The starting design is a 124-residue nanobody set against ADP ribosylation factor like GTPase 3.

Target sequence: MLLKRFGRIYVIDSADRKRFEETGQELAELLDEEKLSGVPVLIFANKQDLLTAAPASEIAEGLNLHTIRDRMWQIQSCSALTGEGIQEGMNWVCKSVNSKKK

Starting nanobody: QLQLVESGGGLVQAGGSLRLSCTASGRINAMGWFRQGPGKEREFVASIHWDLGGPYYADSVKGRFTISRDNAKNTLYLQMNSLKSEDTAVYYCAKAKYEGVIYGPYFDDDMAVWGKGTRVTVSS

This is the structural model for those sequences.
Amino acid sequence: MLLKRFGRIYVIDSADRKRFEETGQELAELLDEEKLSGVPVLIFANKQDLLTAAPASEIAEGLNLHTIRDRMWQIQSCSALTGEGIQEGMNWVCKSVNSKKK
Amino acid sequence: QLQLVESGGGLVQAGGSLRLSCTASGRINAMGWFRQGPGKEREFVASIHWDLGGPYYADSVKGRFTISRDNAKNTLYLQMNSLKSEDTAVYYCAKAKYEGVIYGPYFDDDMAVWGKGTRVTVSS
């Protein structure tokens, strides 16, 4: 299991570059099952406190997130150790869900 | 320290076109255009990630507006075609606060730096 899931929130290891393609395939399969919902998806690029962590832009390419066009998504850098980035990602996903209600 | 300067606004007849520019004085990451019409709240128009591209548009402007960038000039553009009276607004460029990549709207509180705005008036 390369990513942890909590609803529409996914958490990945930013330092595990060799698994990015496999992680992206796993994510794509999970999103396909939820395809009809069209709801925004938040991906936390965790472990950014590590020197070996890939930046979020590199992870977005490695997971092929650019191919996801049927819903809004964000990949947000974070560290569960320091707490950085977590609230920002949660705020974005909440506002994105509500923006469709208008 | 970072400054964003918009230009290119003006008066144009409905159906016409304008190109807005936004020049940044320093490092940028994700940029967006927002607008505020008379008596309305400021709303998201379009965004682009500086390195990756990947423009995203509000539904009200899809197909009519195009966001682009010139990395060498550190300049963001908004090409506005098929303008409508509803597009009348002060247009702002803004730089995102956060590291990350968004395919979706940015909200006002996601932005760290705002330009002063450039006024676009679309006459019927």

Residues are numbered sequentially along each chain, not by an antibody scheme. Every structure and verdict here comes from a computed interface, with no experiment behind it.

The nanobody lays its long third loop alongside a target strand, where binder Val101 and Tyr103 form backbone-to-backbone hydrogen bonds with target Ile75 and Trp73, respectively. Between them, Ile102 rests on target Gln74 and Trp92. Binder Phe107 lies against the target's Trp92 and Lys95, and binder Asp109 and Asp110 form salt bridges with that lysine. Elsewhere, binder Leu52, Tyr98 and Pro105 meet target Ser57, Glu88 and Met72, respectively.

Each round makes swaps in the binder, working from the incumbent, the best design so far.

## Round 1

Is the variant with Gly54Leu, Val101Ala and Phe107Asp predicted to bind better than the start, worse, or the same? Better, and it becomes the incumbent.

Leu54 reaches target Trp73, where glycine had no lasting contact. Ala101 keeps its backbone bond but stops packing against target Ser57 and Ile75, while Asp107 only grazes target Lys95. The pose shifts, bringing binder Leu52 onto target Ala60 and costing Pro105 a hydrogen bond and Asp109 its salt bridge. New hydrophobic contact may outweigh the losses, but no single swap can take the credit.

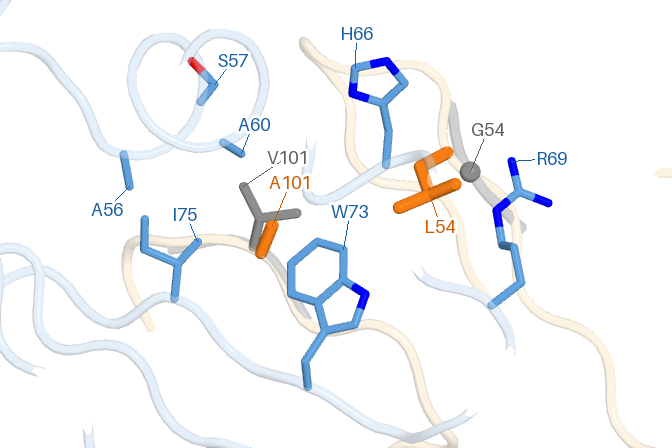
Val101Ala and Gly54Leu near target Ser57, Trp73 and Ile75, with old side chains gray, new ones orange and target residues blue. Here and below, any dashes link polar atoms that lie close in one sampled model; the text follows the consensus of the predictions, so the two can differ.

## Round 2

Would Glu99Asp, Ile102Tyr and Tyr103Phe be worth keeping? No, predicted binding declines.

The shorter Asp99 loses a faint touch on the target strand, while Tyr102 and Phe103 keep their predecessors' partners. The pose shifts, and binder Tyr98 leaves target Glu88. These changes do not single out a cause.

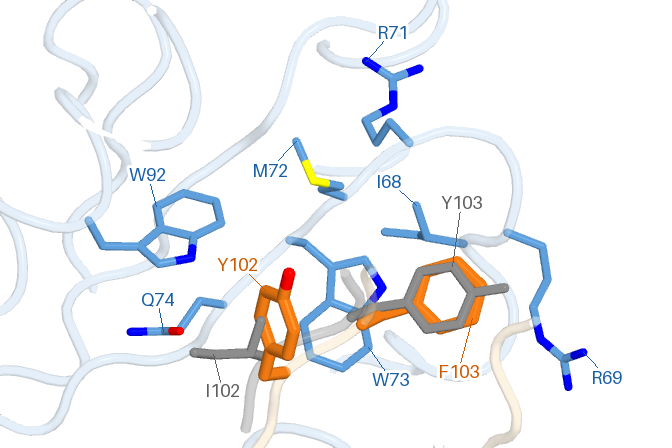
Tyr103Phe and Ile102Tyr beside target Arg69, Trp73, Gln74 and Trp92.

## Round 3

Which way does predicted binding move with Gly100Met and Tyr103Glu? Sharply downward.

The variant has no reliable placement, so its contacts cannot be read. In the incumbent, Gly100 skims target Ala56 and Ile75, and Tyr103 lies against target Arg69 and Trp73. Methionine may crowd the first site, and glutamate, despite the nearby arginine, may be a poor substitute for a broad ring.

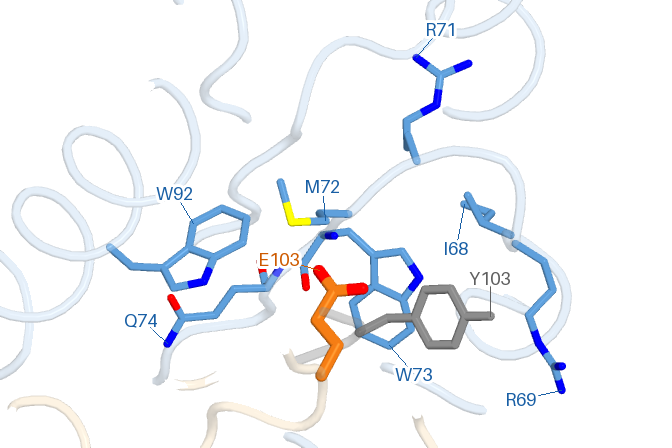
Tyr103Glu, laid onto the incumbent's pose, near target Arg69 and Trp73.

## Round 4

Do Leu52Pro, Tyr103Asp and Gly104Ile weaken or strengthen the modelled association? They weaken it greatly, leaving no dependable pose.

Leu52 had covered Ser57, Ala60 and Glu61 on a target helix, and Gly104 had brushed target Met72. Proline restricts the backbone, isoleucine adds bulk where there was none, and aspartate removes the ring at 103. Any of these could be responsible.

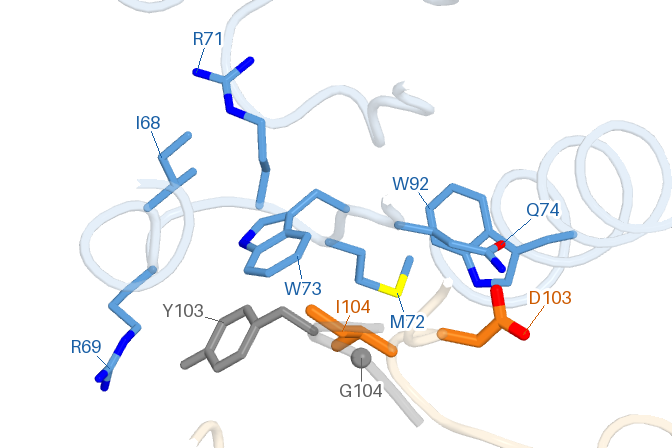
Tyr103Asp and Gly104Ile, placed on the incumbent's pose, by target Arg69, Met72 and Trp73.

## Round 5

Which is expected to bind more tightly, the incumbent or the variant with Leu52Tyr, Leu54Tyr and Asp110Glu? The incumbent, by far.

Its two leucines rest on the target's Ser57 helix and Trp73, and its Asp110 pairs with target Lys95. The variant cannot be placed with confidence. Since glutamate preserves the charge, the bulky tyrosines are plausible suspects, though neither is tested alone.

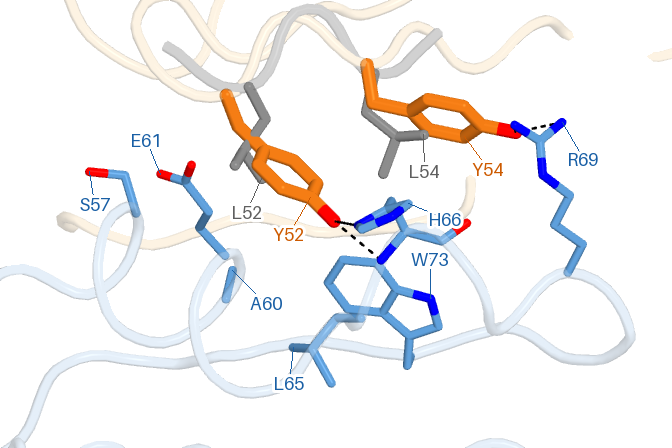
Leu52Tyr and Leu54Tyr near target Ser57, Ala60, Glu61 and Trp73.

## Round 6

Do Tyr98Thr and Ala101Val make predicted binding better, worse, or the same? Better, and both are carried forward.

Back at 101, valine again packs against target Ser57 and Ile75 as well as Trp73. Thr98 gives up target Glu88 for a light touch on Gln74 and Gln76, and binder Leu52 slips off target Ala60. Valine's branched side chain suits a strand and probably fills space that alanine left open, although threonine may also contribute.

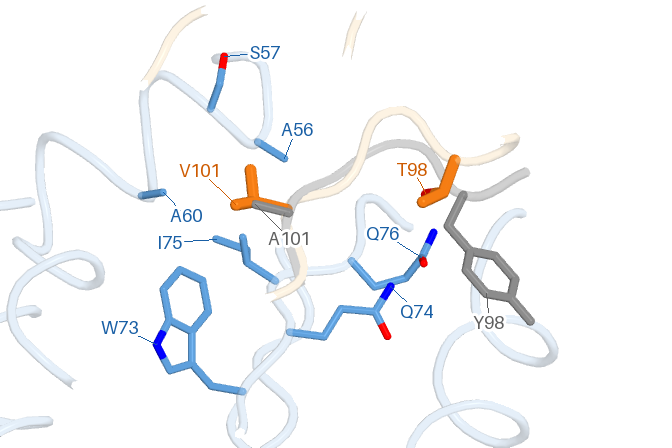
Ala101Val and Tyr98Thr among target Ser57, Trp73, Gln74, Ile75 and Gln76.

## Round 7

If Tyr103Leu were adopted alone, would it be worth keeping? No, predicted binding falls steeply.

The nanobody takes a different pose. Residue 103 leaves target Arg69 and Trp73, bonding instead to the backbone of target Phe6 and Gly7 and also touching Ile9 and Val93 there. This isolated swap suggests that hydrophobicity is not enough at the original site, where a flat ring can lie against arginine and tryptophan.

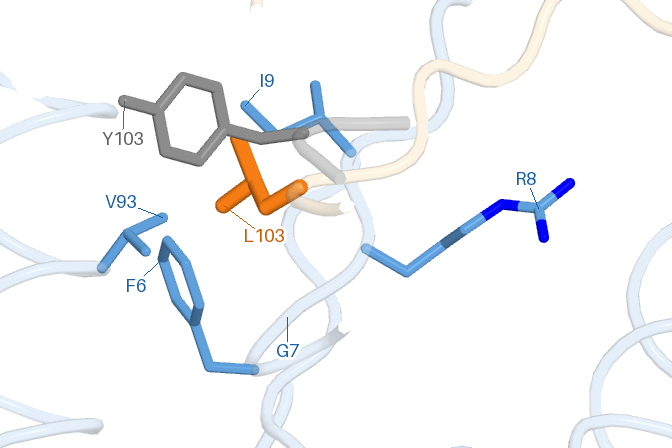
Tyr103Leu, with the old binder laid onto the new pose, near target Phe6, Gly7, Ile9 and Val93.

## Round 8

Where does computed binding go with Leu54Asp, Tyr103Leu and Asp107Trp? Far downward, and no trustworthy pose emerges.

In the incumbent, Leu54 sits against target His66 and Trp73, and Asp107 now forms a salt bridge with target Lys95. The swaps put a charge beside those rings and remove the lysine's partner. Both could hurt, but Tyr103Leu already causes a large drop by itself.

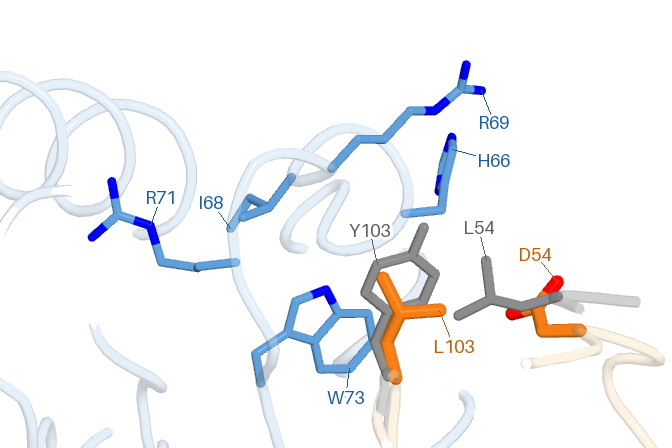
Tyr103Leu and Leu54Asp beside target His66, Arg69 and Trp73.

## Round 9

Does the pair Ile102Tyr and Tyr103Phe strengthen or weaken the predicted association? It weakens it, this time without Glu99Asp.

Both positions again keep their partners, but binder Val101 stops packing against target Ile75. A larger ring at 102 may nudge the loop, or the missing hydroxyl at 103 may matter; the contacts do not decide between them.

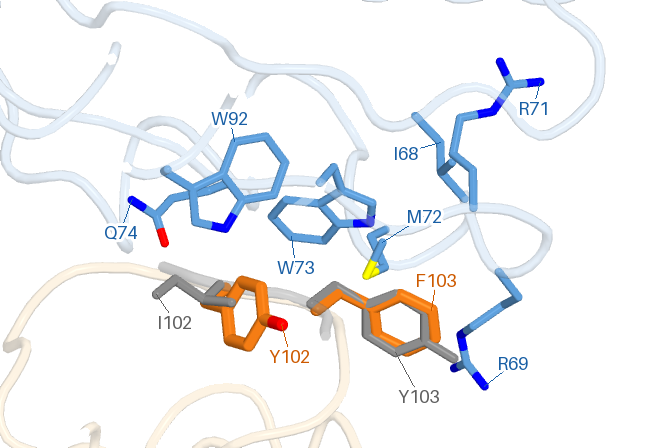
Tyr103Phe and Ile102Tyr with target Arg69, Trp73, Gln74 and Trp92.

## Round 10

Set the variant with Leu54Gly, Tyr103Phe and Asp107Pro beside the incumbent: which is predicted to hold the target more tightly? The incumbent, by a wide margin.

The variant finds no convincing position. Glycine removes the side chain that met target His66 and Trp73, and proline cannot pair with target Lys95. Losing both supports along with the hydroxyl at 103 may be more than the interface tolerates.

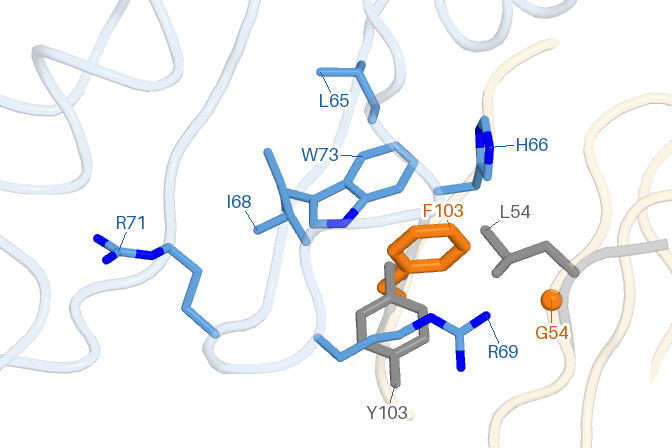
Tyr103Phe and Leu54Gly, overlaid on the incumbent's pose, near target His66, Arg69 and Trp73.

## Round 11

With Asp51Leu and Gly104Ser, is expected binding better, worse, or unchanged? Much worse, with no credible pose.

Binder Asp51 and Gly104 only brush target Ser57 and Met72, respectively, so direct contacts do not explain the drop. Either might help shape its loop, with glycine in particular allowing backbone angles that other residues resist.

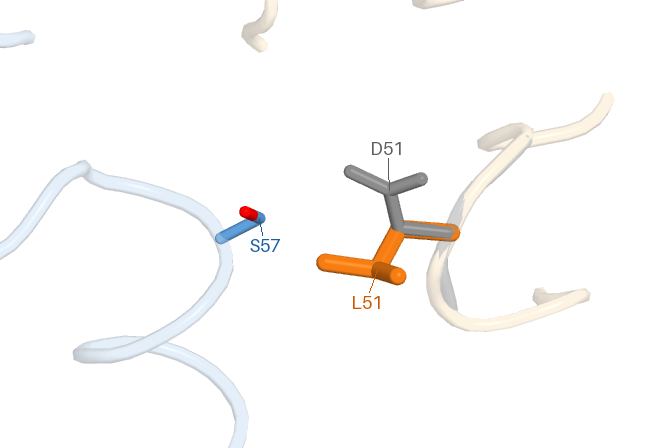
Asp51Leu, set on the incumbent's pose, next to target Ser57.

## Round 12

Would Ile102Arg be worth adopting? Yes, predicted binding improves, and the swap joins the incumbent.

Arginine keeps isoleucine's packing against target Gln74 and Trp92 and adds a hydrogen bond to that glutamine. Its long carbon stem appears to do the hydrophobic work while its polar tip supplies the bond. Because it comes alone, this swap earns the credit.

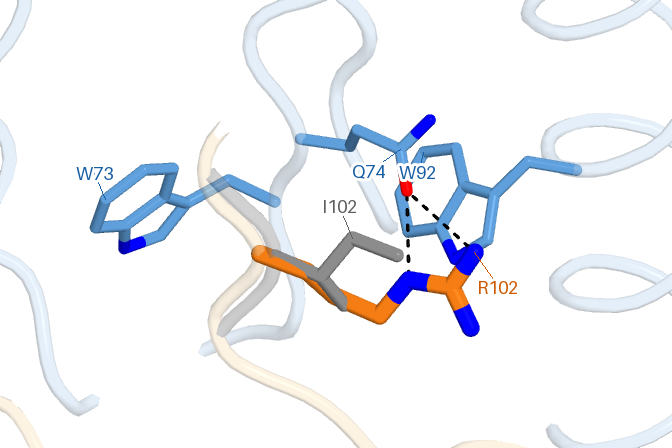
Ile102Arg beside target Trp73, Gln74 and Trp92.

## Round 13

In which direction do Asp51Trp, Tyr103Val and Asp107Glu move modelled binding? Steeply down, with the pose left uncertain.

Valine probably cannot span target Arg69 and Trp73 as tyrosine did, and tryptophan adds considerable bulk near target Ser57. Glutamate could in principle still pair with target Lys95, but its effect cannot be separated from the others.

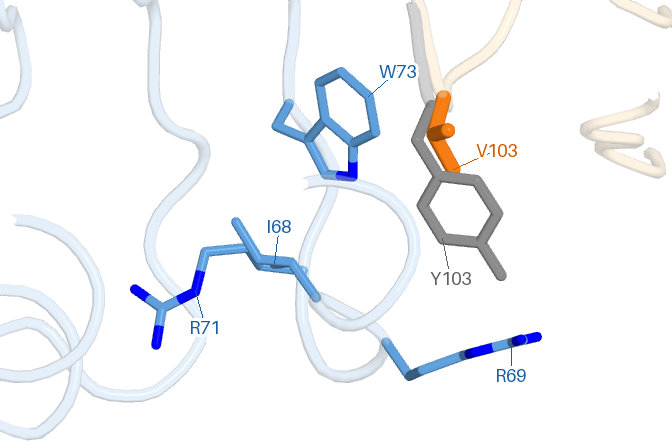
Tyr103Val near target Ile68, Arg69, Arg71 and Trp73.

## Round 14

Do Leu54Asn and Tyr103Asn tighten or loosen the predicted association? They loosen it greatly.

Asn54 trades target Trp73 for packing and a hydrogen bond with His66. Asn103 bonds to the backbone of target Arg71 and Trp73 and touches Met72, but leaves Arg69. Binder Thr98 gains target Glu88 and binder Asp109 regains its salt bridge, while Arg102 loses target Trp92. The added polar bonds apparently cannot repay the lost packing, perhaps because such groups already bond well with water.

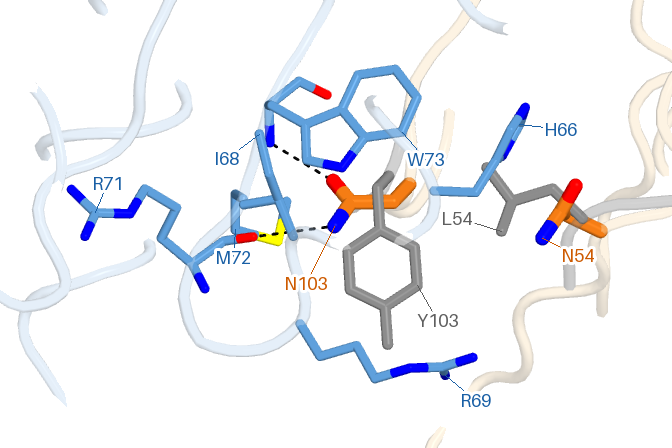
Tyr103Asn and Leu54Asn among target His66, Arg69, Arg71, Met72 and Trp73.

## Round 15

Which has the tighter computed binding, the variant with Leu52Gly, Val101Tyr and Tyr103Phe or the incumbent? The incumbent, by a long way.

Gly52 loses target Glu61. Tyr101 keeps its backbone bond and reaches target Ala60, but no longer packs against Ile75. Binder Leu54 gains target His66, while Arg102 again leaves target Trp92. An oversized residue at 101 may displace the loop, though the other swaps could share the blame.

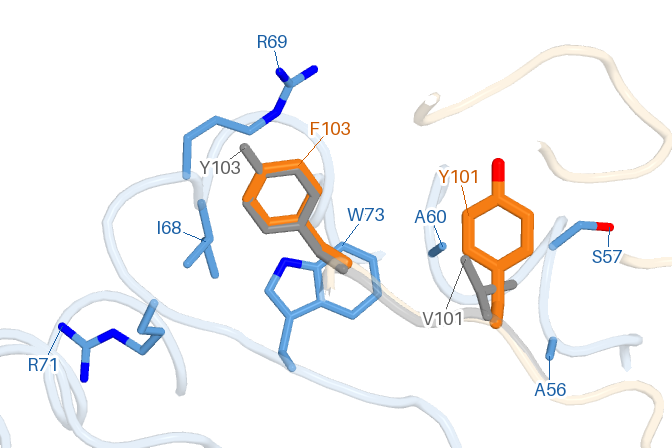
Val101Tyr and Tyr103Phe near target Ala60, Arg69, Trp73 and Ile75.

## Round 16

Is Tyr103Lys predicted to bind better than the incumbent, worse, or the same? Worse.

Lysine keeps the backbone bond and the packing against target Arg69 and Trp73, perhaps through its long stem. Binder Asp107 adds packing against target Lys95, while Val101 loses target Ala56. A flexible, positive chain beside an arginine probably fits less well than a ring, though the penalty is milder than leucine's was.

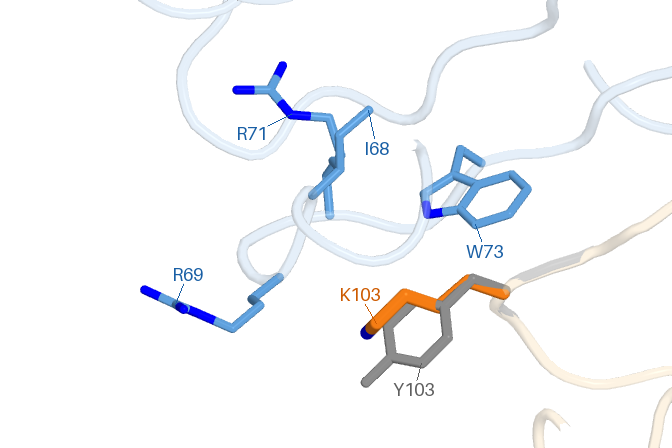
Tyr103Lys beside target Ile68, Arg69, Arg71 and Trp73.

## What the target favors

The best design is the incumbent from round 12: QLQLVESGGGLVQAGGSLRLSCTASGRINAMGWFRQGPGKEREFVASIHWDLGLPYYADSVKGRFTISRDNAKNTLYLQMNSLKSEDTAVYYCAKAKTEGVRYGPYDDDDMAVWGKGTRVTVSS

It carries Gly54Leu, Tyr98Thr, Ile102Arg and Phe107Asp. Its predicted binding is far better than the start's, with moderate confidence in the modelled interface.

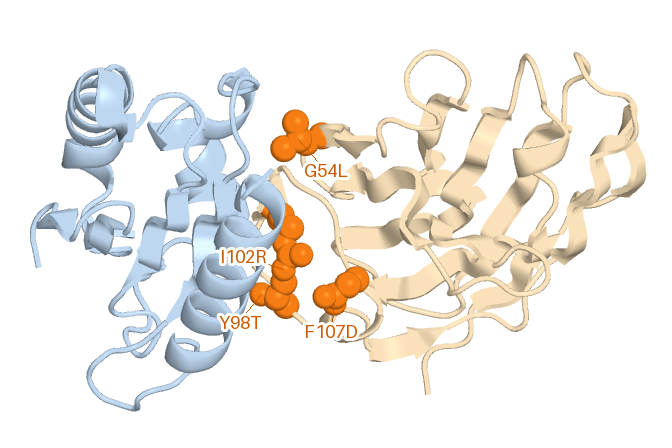
The whole final complex, with the target pale blue, the binder pale orange and side chains that differ from the start as orange spheres.

The predictions favor a loop paired with the target strand from Trp73 to Ile75, carried by binder positions 101 to 103. They prefer compact, branched valine at 101, arginine at 102 for both packing and hydrogen bonding, and tyrosine at 103 against target Arg69 and Trp73. Every variant lacking that tyrosine ranks lower, though only leucine and lysine are tested alone.

Evidence for the surrounding positions comes from combined swaps and is less certain. It favors binder leucines at 52 and 54 against target Glu61 and Trp73, a small polar Thr98 bonding to target Gln76, and binder aspartates at 107 and 110 paired with target Lys95. The predictions argue against tyrosine's bulk at binder 52, 54 or 101, against disturbing Asp51 or the loop glycines at 100 and 104, and against giving up packing on the target's tryptophans for extra hydrogen bonds.